Nanobody design against pseudouridine-5-phosphate glycosidase

The target is a pseudouridine-5-phosphate glycosidase from Alphaproteobacteria, possibly a single domain of it. The site is a largely hydrophobic surface of helices and nearby loops, with a few polar side chains among them. All structures and binding effects described here come from computation, and none has been measured.

Target sequence: MTVVSAGAKAILDIKKTLEVLETKGVPVITYQSDTLPAFWSRDSGIPASLRADTPKQLAQHARMRTVLGGGTLIANPVPKKAEIPRLEMEIHIATALKDADKNGISAKAVTPYLLGRILELTQGKSLATNIALVANNAKLAAQIAVEDARL

Starting nanobody, 122 residues: QVQLQESGGGLVQAGGSLRLSCAAAGRTNGDFLIGWFRQAPGKEREFVGTMNGINGRTYYADSVKGRFIISRDNAKNTVYLQMNSLKPEDTAVYYCAANEFDEERGEFLVYWGQGTQVTVSS

The predicted pose of the binder on its target:
């Protein structure tokens, strides 16, 4: 499985991040969803262009990309039990961005600042959600590796 | 890569104080988010407090506000949790955690310490 940097501030603007990946020729495959996830939320409201429903399908895509000499981004939603609803999360992000602007936070400091502010606004839930997302991604990566070994 | 190690836990009587430390290795600046969490037996892990790595602003859960203080020592790459006026209900395993977003990989990175036991006797 291959992961390629988004190059943009993905947390802030998923649509712009997709545009950057398309410019770099990096396909984005959403796992078991018709819409892209939004990190803390399962559903960003942005339609997925590619969907896979099984780890085998993901392994087949990854093998094809290796032959063609490129990377692939797999967008795996956070488990439902751990998500923060999209509309609630959008309010927190907007608040955090407003606070960053008021305090002169810019450039490379924006993302670390936002993570801290969002943790405060969600009273710790945003970190709990990120932990669940990382674990879910590791599980899927292992399943993909098992299927790849069978091809 | 970041490794976090808590220390300073122990047994203390109600009304007492204890200072926990979270030492970070691998990354050396203050751009990490540092959050403190705790888990009492049979309960879900709960948020205790956080310090924003950029501006040092702190925020605390209501249950500990006014009693716990987060501070940092950048030279030692260490964050502290000063716990004052301890109550038996503060008995838990305390964890520090760091969270960052890897812009190059487009993914979150989460780091946990191993936890340190705090026991407050009545």
């Amino acid at each position: 499985m291959t992961v390629v940097s988004a190059g943009a501030k993905a947390i802030l603007d998923i649509k712009k991040t997709l545009e950057v990946l398309e410019t770099k020729g990096v396909p984005v495959i959403t796992y078991q969803s018709d819409t892209l996830p939004a990190f803390w939320s399962r559903d960003s409201g942005i339609p997925a262009s590619l969907r896979a429903d099984t780890p085998k399908q993901l392994a087949q895509h990854a093998r094809m990309r290796t032959v063609l000499g490129g990377g692939t981004l797999i967008a795996n939603p956070v488990p439902k039990k751990a998500e923060i609803p999209r509309l609630e999360m959008e309010i927190h992000i907007a608040t955090a961005l407003k606070d960053a602007d008021k305090n002169g936070i810019s450039a490379k400091a924006v993302t670390p600042y936002l993570l801290g502010r969002i943790l405060e606004l969600t009273q710790g839930k945003s970190l709990a959600t990120n932990i669940a997302l990382v674990a879910n991604n590791a599980k899927l990566a292992a399943q993909i590796a098992v299927e790849d070994a069978r091809l | 890569q970041v490794q976090l190690q808590e220390s300073g836990g122990g047994l203390v009587q109600a009304g007492g104080s204890l200072r926990l430390s979270c030492a970070a290795a691998g990354r050396t600046n203050g751009d990490f988010l540092i959050g403190w969490f705790r888990q009492a037996p049979g309960k879900e892990r709960e948020f205790v407090g956080t310090m924003n790595g950029i501006n040092g602003r702190t925020y605390y859960a209501d249950s500990v506000k006014g009693r716990f203080i987060i501070s940092r020592d950048n030279a030692k790459n260490t964050v502290y949790l000063q716990m004052n006026s301890l109550k038996p209900e503060d008995t838990a395993v305390y964890y520090c955690a760091a969270n960052e977003f890897d812009e190059e990989r487009g993914e979150f990175l989460v780091y946990w310490g191993q936890g340190t036991q705090v026991t407050v006797s009545s």

Numbering is sequential along each chain and follows no antibody scheme. At the start, the binder's CDR3 covers target Ile11, Phe39 and Asn130, CDR1 and CDR2 lie along the stretch from Pro112 to Glu120, and framework aromatics reach Leu127 and Ile131. Each trial mutates the running best, initially this design, and is compared with it.

Trial 1 makes F108L in CDR3, where the phenylalanine sits among target Ile11, Phe39, Trp40, Leu115, Asn130 and Leu133. The predicted outcome is a greatly destabilized complex. Leucine still meets Phe39, Leu115 and Asn130 but loses the rest, which suggests that the pocket needs the breadth of a ring. The binder keeps Phe108.

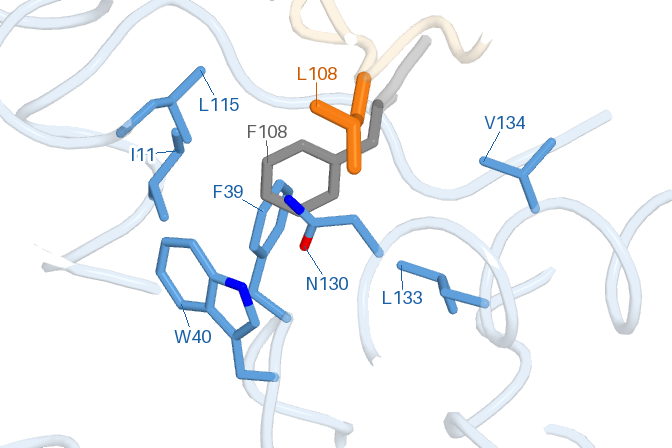
F108L, with the old side chain gray, the new one orange, and target residues including Ile11, Phe39 and Trp40 blue. The close-ups each come from a single predicted structure, whose polar contacts are dashed; some don't hold up in repeat predictions, and the text doesn't count them.

Trial 2 combines D31H, G53R and G106W. Binder Asp31 rests on target Pro112, Gly53 has no lasting contact, and Gly106 only grazes Ser5, Ala6 and Phe39. There is reason to expect stronger binding, and this becomes the running best. Trp106 lies against target Val3, Ala10, Ile11, Thr17 and Phe39, while His31 stays on Pro112 and Arg53 finds no steady partner. Elsewhere, binder Leu33 reaches Leu127, Asn52 hydrogen-bonds to the Gly116 backbone, and Ile54 leaves Pro112 and Tyr113. Burial of the large indole is a plausible source of the gain, though the trial does not isolate it.

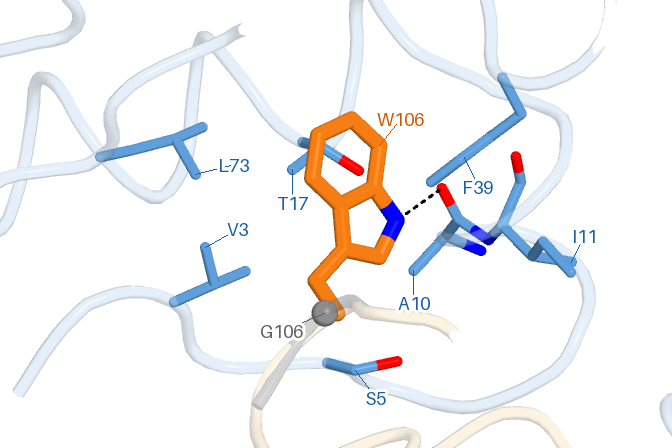
G106W with target Val3, Ala10, Ile11, Thr17 and Phe39.

Trial 3 makes L33D in CDR1, replacing a leucine nestled against target Leu115, Leu119 and Leu127. Grafting it onto the running best loosens the modelled grip, so it is dropped. Asp33 retains only Leu119. Binder Arg53 gains a hydrogen bond to the Pro112 backbone, but His31 leaves that proline and Asn99 loses its bond to target Asn130. A short, charged side chain probably pays to shed water among these leucines and gets little packing in return.

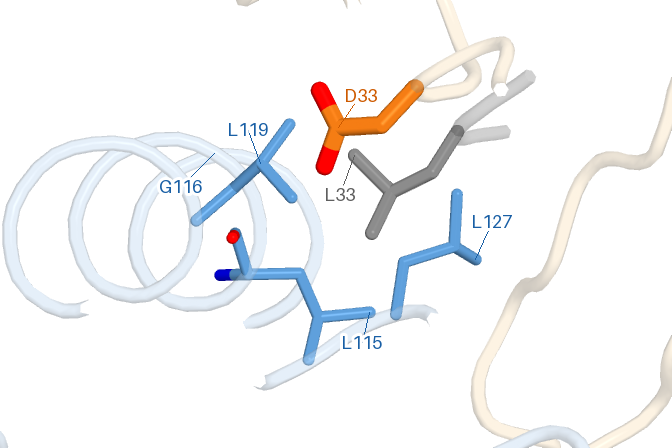
L33D with target Leu115, Leu119 and Leu127.

Trial 4 brings together T50R, N52Y, N99G and E103D. Binder Thr50 touches target Leu119 and Leu127, while hydrogen bonds link Asn52 to Gly116 and Glu120, Asn99 to Asn130, and Glu103 to Thr111. Checked in silico, the set looks like a major downgrade and is discarded. The variant cannot be placed reliably on the target, so there are no contacts to show which mutation is responsible.

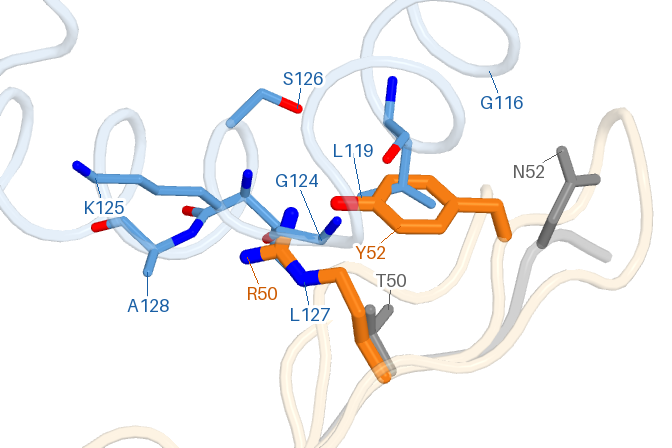
N52Y and T50R, laid onto the earlier design's pose, near target Gly116, Leu119 and Leu127.

Trial 5 makes Y59W in CDR2, where the tyrosine lies on target Glu120, Gln123 and Gly124. The computed outcome is a complex of about the same stability, and the binder keeps Tyr59. Tryptophan picks up Leu119 and gives up Gly124, apparently an even trade.

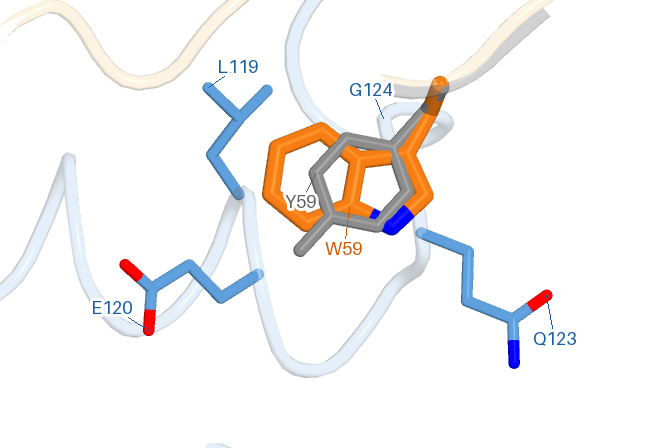
Y59W with target Leu119, Glu120, Gln123 and Gly124.

Trial 6 makes N99L in CDR3. The asparagine touches target Leu127 and hydrogen-bonds to Asn130. Binding is expected to be stronger, and the mutation is carried forward. Leucine packs against both residues without the hydrogen bond, while binder Asn52 loses its bond to Gly116 and Phe108 its contact with Trp40. Beside target Leu127, a nonpolar side chain of similar size seems to be worth more than the polar bond.

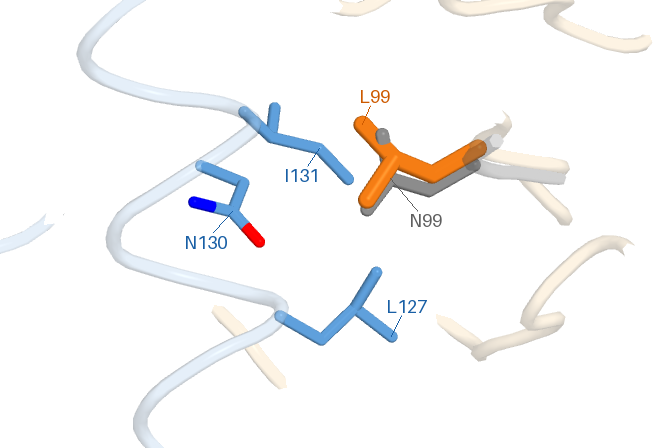
N99L with target Leu127, Asn130 and Ile131.

Trial 7 combines N29S, Y59W and V110A. Binder Asn29 has no stable contact, Tyr59 now touches target Glu120 and Gln123, and Val110 touches Ile131 and Val134. Adding these to the running best leaves its predicted grip about the same, and they are set aside. Trp59 adds Leu119 and Gly124, Ala110 loses Ile131, and Ser29 remains unengaged. A gain and a loss may cancel, or each may matter little.

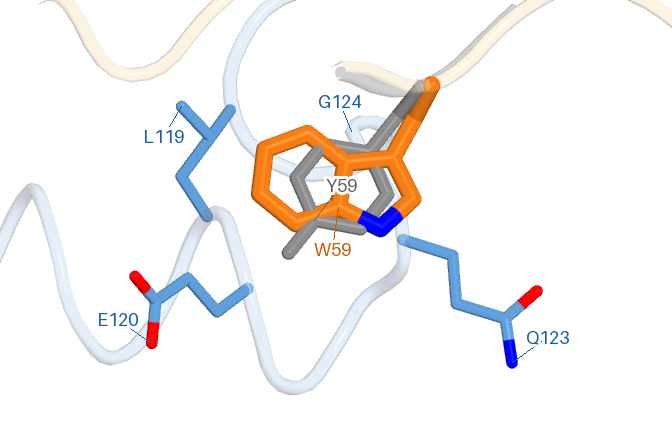
Y59W in trial 7, beside target Leu119, Glu120, Gln123 and Gly124.

Trial 8 makes H31D, restoring the starting residue where the histidine rests on target Pro112. In silico this looks like a wash, and His31 stays in the binder. Aspartate makes the same contact, which suggests that H31D contributed little in trial 2.

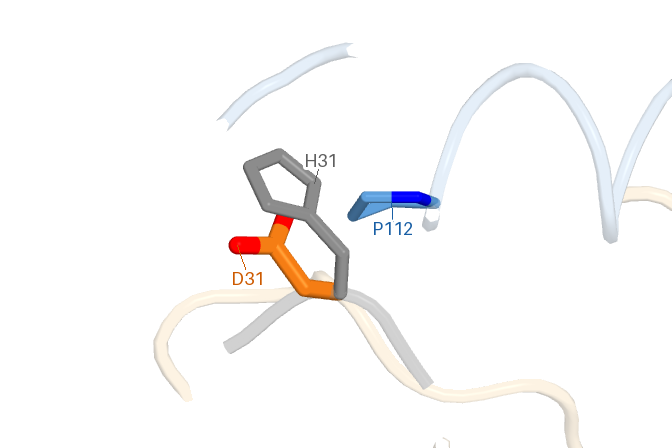
H31D with target Pro112.

Trial 9 combines L33V, N55E and L99F. Binder Leu33 meets target Leu115, Leu119 and Leu127, Asn55 hydrogen-bonds to Glu120, and Leu99 touches Leu127 and Asn130. The predicted result is a far less stable complex, and the set is dropped. Phe99 takes over the target leucines, Val33 moves to Pro112, and Glu55 to Ile105. Binder Phe37 loses Ala128, Val110 loses Ile131, and Glu44 loses a salt bridge to Lys81. Such widespread changes suggest that the whole binder has shifted to a poorer seat.

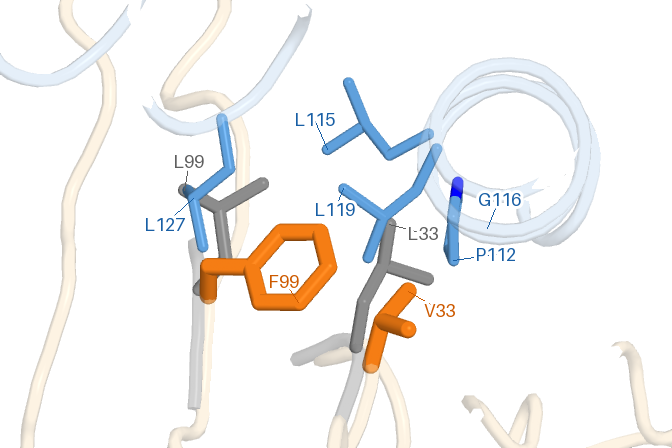
L33V and L99F, with the old binder laid onto the new pose, near target Pro112, Leu115, Leu119 and Leu127.

Trial 10 makes L33D, L99F and R105I, changing the same two binder leucines and an arginine that just brushes target Thr2 and Val3. There is reason to expect much weaker binding, so the running best stands. Asp33 hardly reaches target Leu119 and Ile105 has no steady partner, although Phe99 adds Ile131 and Thr50 gains Leu127. Lost packing at position 33 would agree with trial 3, but the other mutations may share the cost.

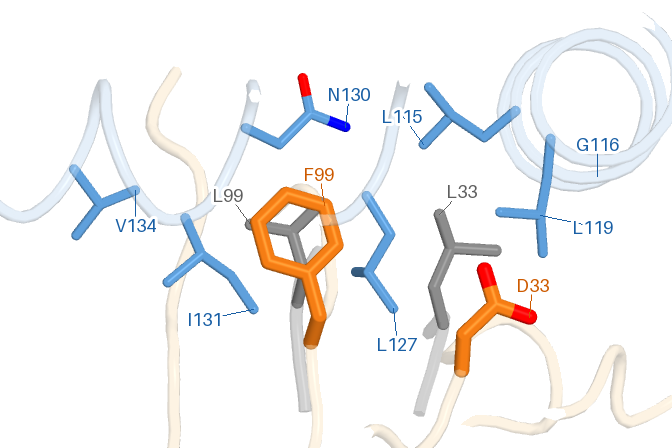
L99F and L33D with target Leu115, Leu119, Leu127, Asn130 and Ile131.

Trial 11 makes E107Q at a CDR3 position with no persistent target contact. Grafting it on leaves the modelled grip essentially unchanged, and it is not kept. Glutamine is equally unengaged, so the charge here probably matters little.

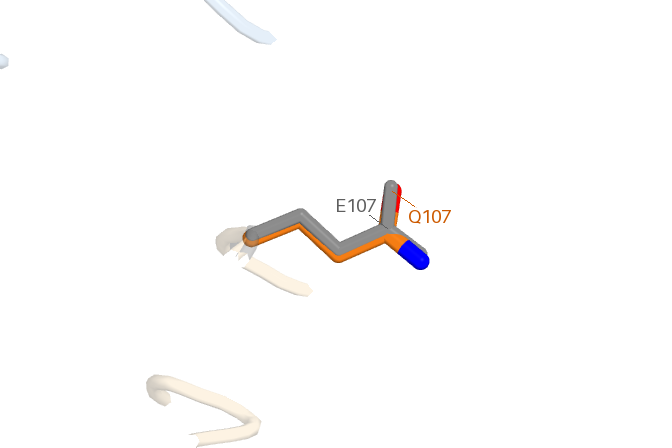
E107Q, with no target residue near enough to draw.

Trial 12 combines R57F, F108I and V110I. Binder Arg57 forms a salt bridge with target Glu120, Phe108 sits among Ile11, Phe39, Leu115 and Asn130, and Val110 touches Ile131 and Val134. The computational check shows a severe downgrade, and the set is rejected. No dependable bound structure emerges. Losing the ring at position 108 is a likely factor given trial 1, and removing the salt bridge may add to it.

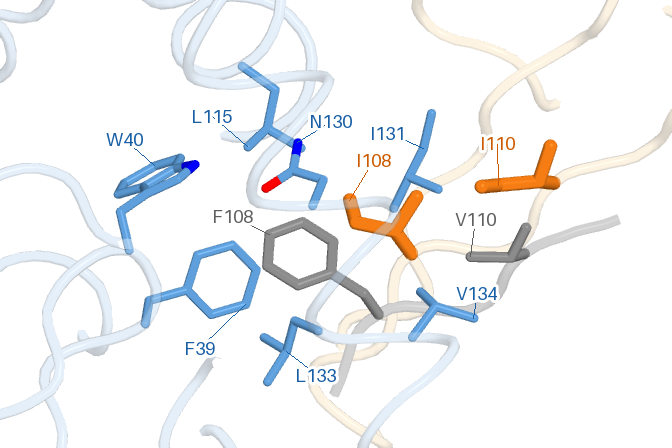
F108I and V110I with target Phe39, Leu115, Asn130, Ile131 and Val134.

Trial 13 makes H31L, R57N, Y59R and E104I. Binder His31 touches target Pro112, Arg57 pairs with Glu120, Tyr59 lies on Glu120 and Gln123, and Glu104 shares a backbone hydrogen bond with Val4. The predicted outcome is strong destabilization, and none is retained. The binder's placement is too uncertain for contacts to explain the loss.

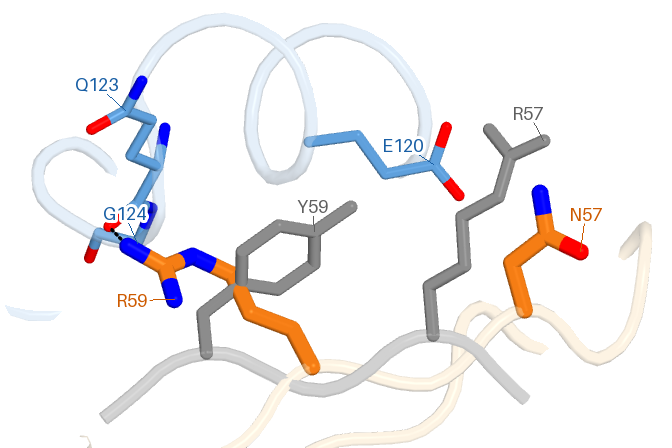
Y59R and R57N with target Glu120, Gln123 and Gly124.

Trial 14 combines G35D, N52Y and E104D. Binder Gly35 skims target Leu127, Asn52 hydrogen-bonds to Glu120, and Glu104 has its backbone bond to Val4. Binding is expected to be far weaker, and the running best is unchanged. Again there is no trustworthy pose. A charge near target Leu127 or a bulky ring at binder position 52 could be the cause, but neither is tested alone.

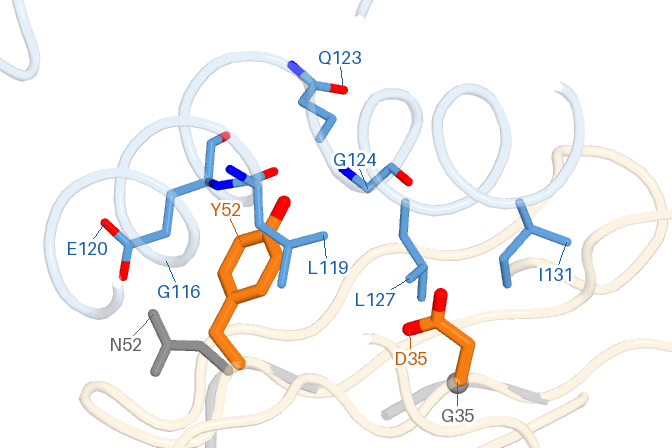
N52Y and G35D, laid onto the earlier design's pose, near target Leu119, Glu120 and Leu127.

Trial 15 combines H31D, Y59W, L109V and V110A. Binder His31 touches target Pro112, Tyr59 touches Glu120 and Gln123, Leu109 has no regular contact, and Val110 touches Ile131 and Val134. Grafting them onto the running best improves its predicted grip, and all are kept. Asp31 stays on Pro112, Trp59 adds Leu119 and Gly124, Val109 grazes Val134, and Ala110 holds only Val134. Binder Phe108 regains Trp40, while Phe47 loses Gly124. Smaller neighbours may let Phe108 settle into its pocket. L109V is the only mutation absent from earlier neutral trials, but the gain may depend on the combination.

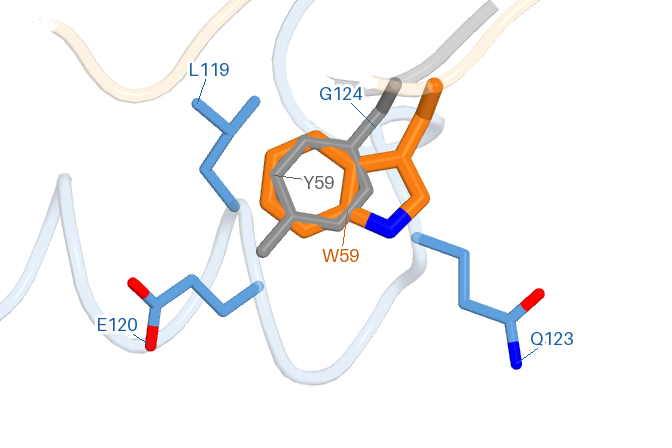
Y59W in trial 15, beside target Leu119, Glu120, Gln123 and Gly124.

The design from trial 15 is the best overall. It differs from the start by G53R, Y59W, N99L, G106W, L109V and V110A, and is predicted to bind far better, with a confidently modelled interface.

Final sequence: QVQLQESGGGLVQAGGSLRLSCAAAGRTNGDFLIGWFRQAPGKEREFVGTMNRINGRTWYADSVKGRFIISRDNAKNTVYLQMNSLKPEDTAVYYCAALEFDEERWEFVAYWGQGTQVTVSS

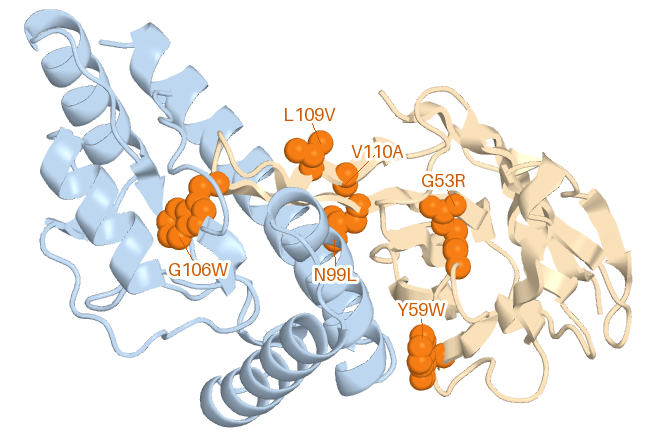
The final complex, with the target pale blue, the binder pale orange, and side chains that differ from the start as orange spheres.

The predictions favor a binder with large aromatics in CDR3. Binder Phe101, Trp106 and Phe108 gather around target Phe39, with Trp106 extending to Ala10, Ile14, Thr17 and Leu73, and Phe108 to Ile11, Trp40 and Leu115. They also favor leucines at binder positions 33 and 99, which between them cover target Leu115, Leu119 and Leu127, and they accept tyrosine or tryptophan at 59.

Around this core, the best model has hydrogen bonds from binder Asn52 and Asn55 to target Glu120, from Glu103 to Thr111, and from the Glu104 backbone to Ser5 and Ala6, plus a salt bridge from Glu44 to Lys81. None of these is tested alone. Binder position 31 takes aspartate or histidine, and 107 glutamate or glutamine. The clearest things to avoid are aspartate at 33 and a smaller aliphatic residue at 108. N52Y, L99F and replacements of binder Arg57 also call for caution, though their poor predictions all come in combination with other mutations.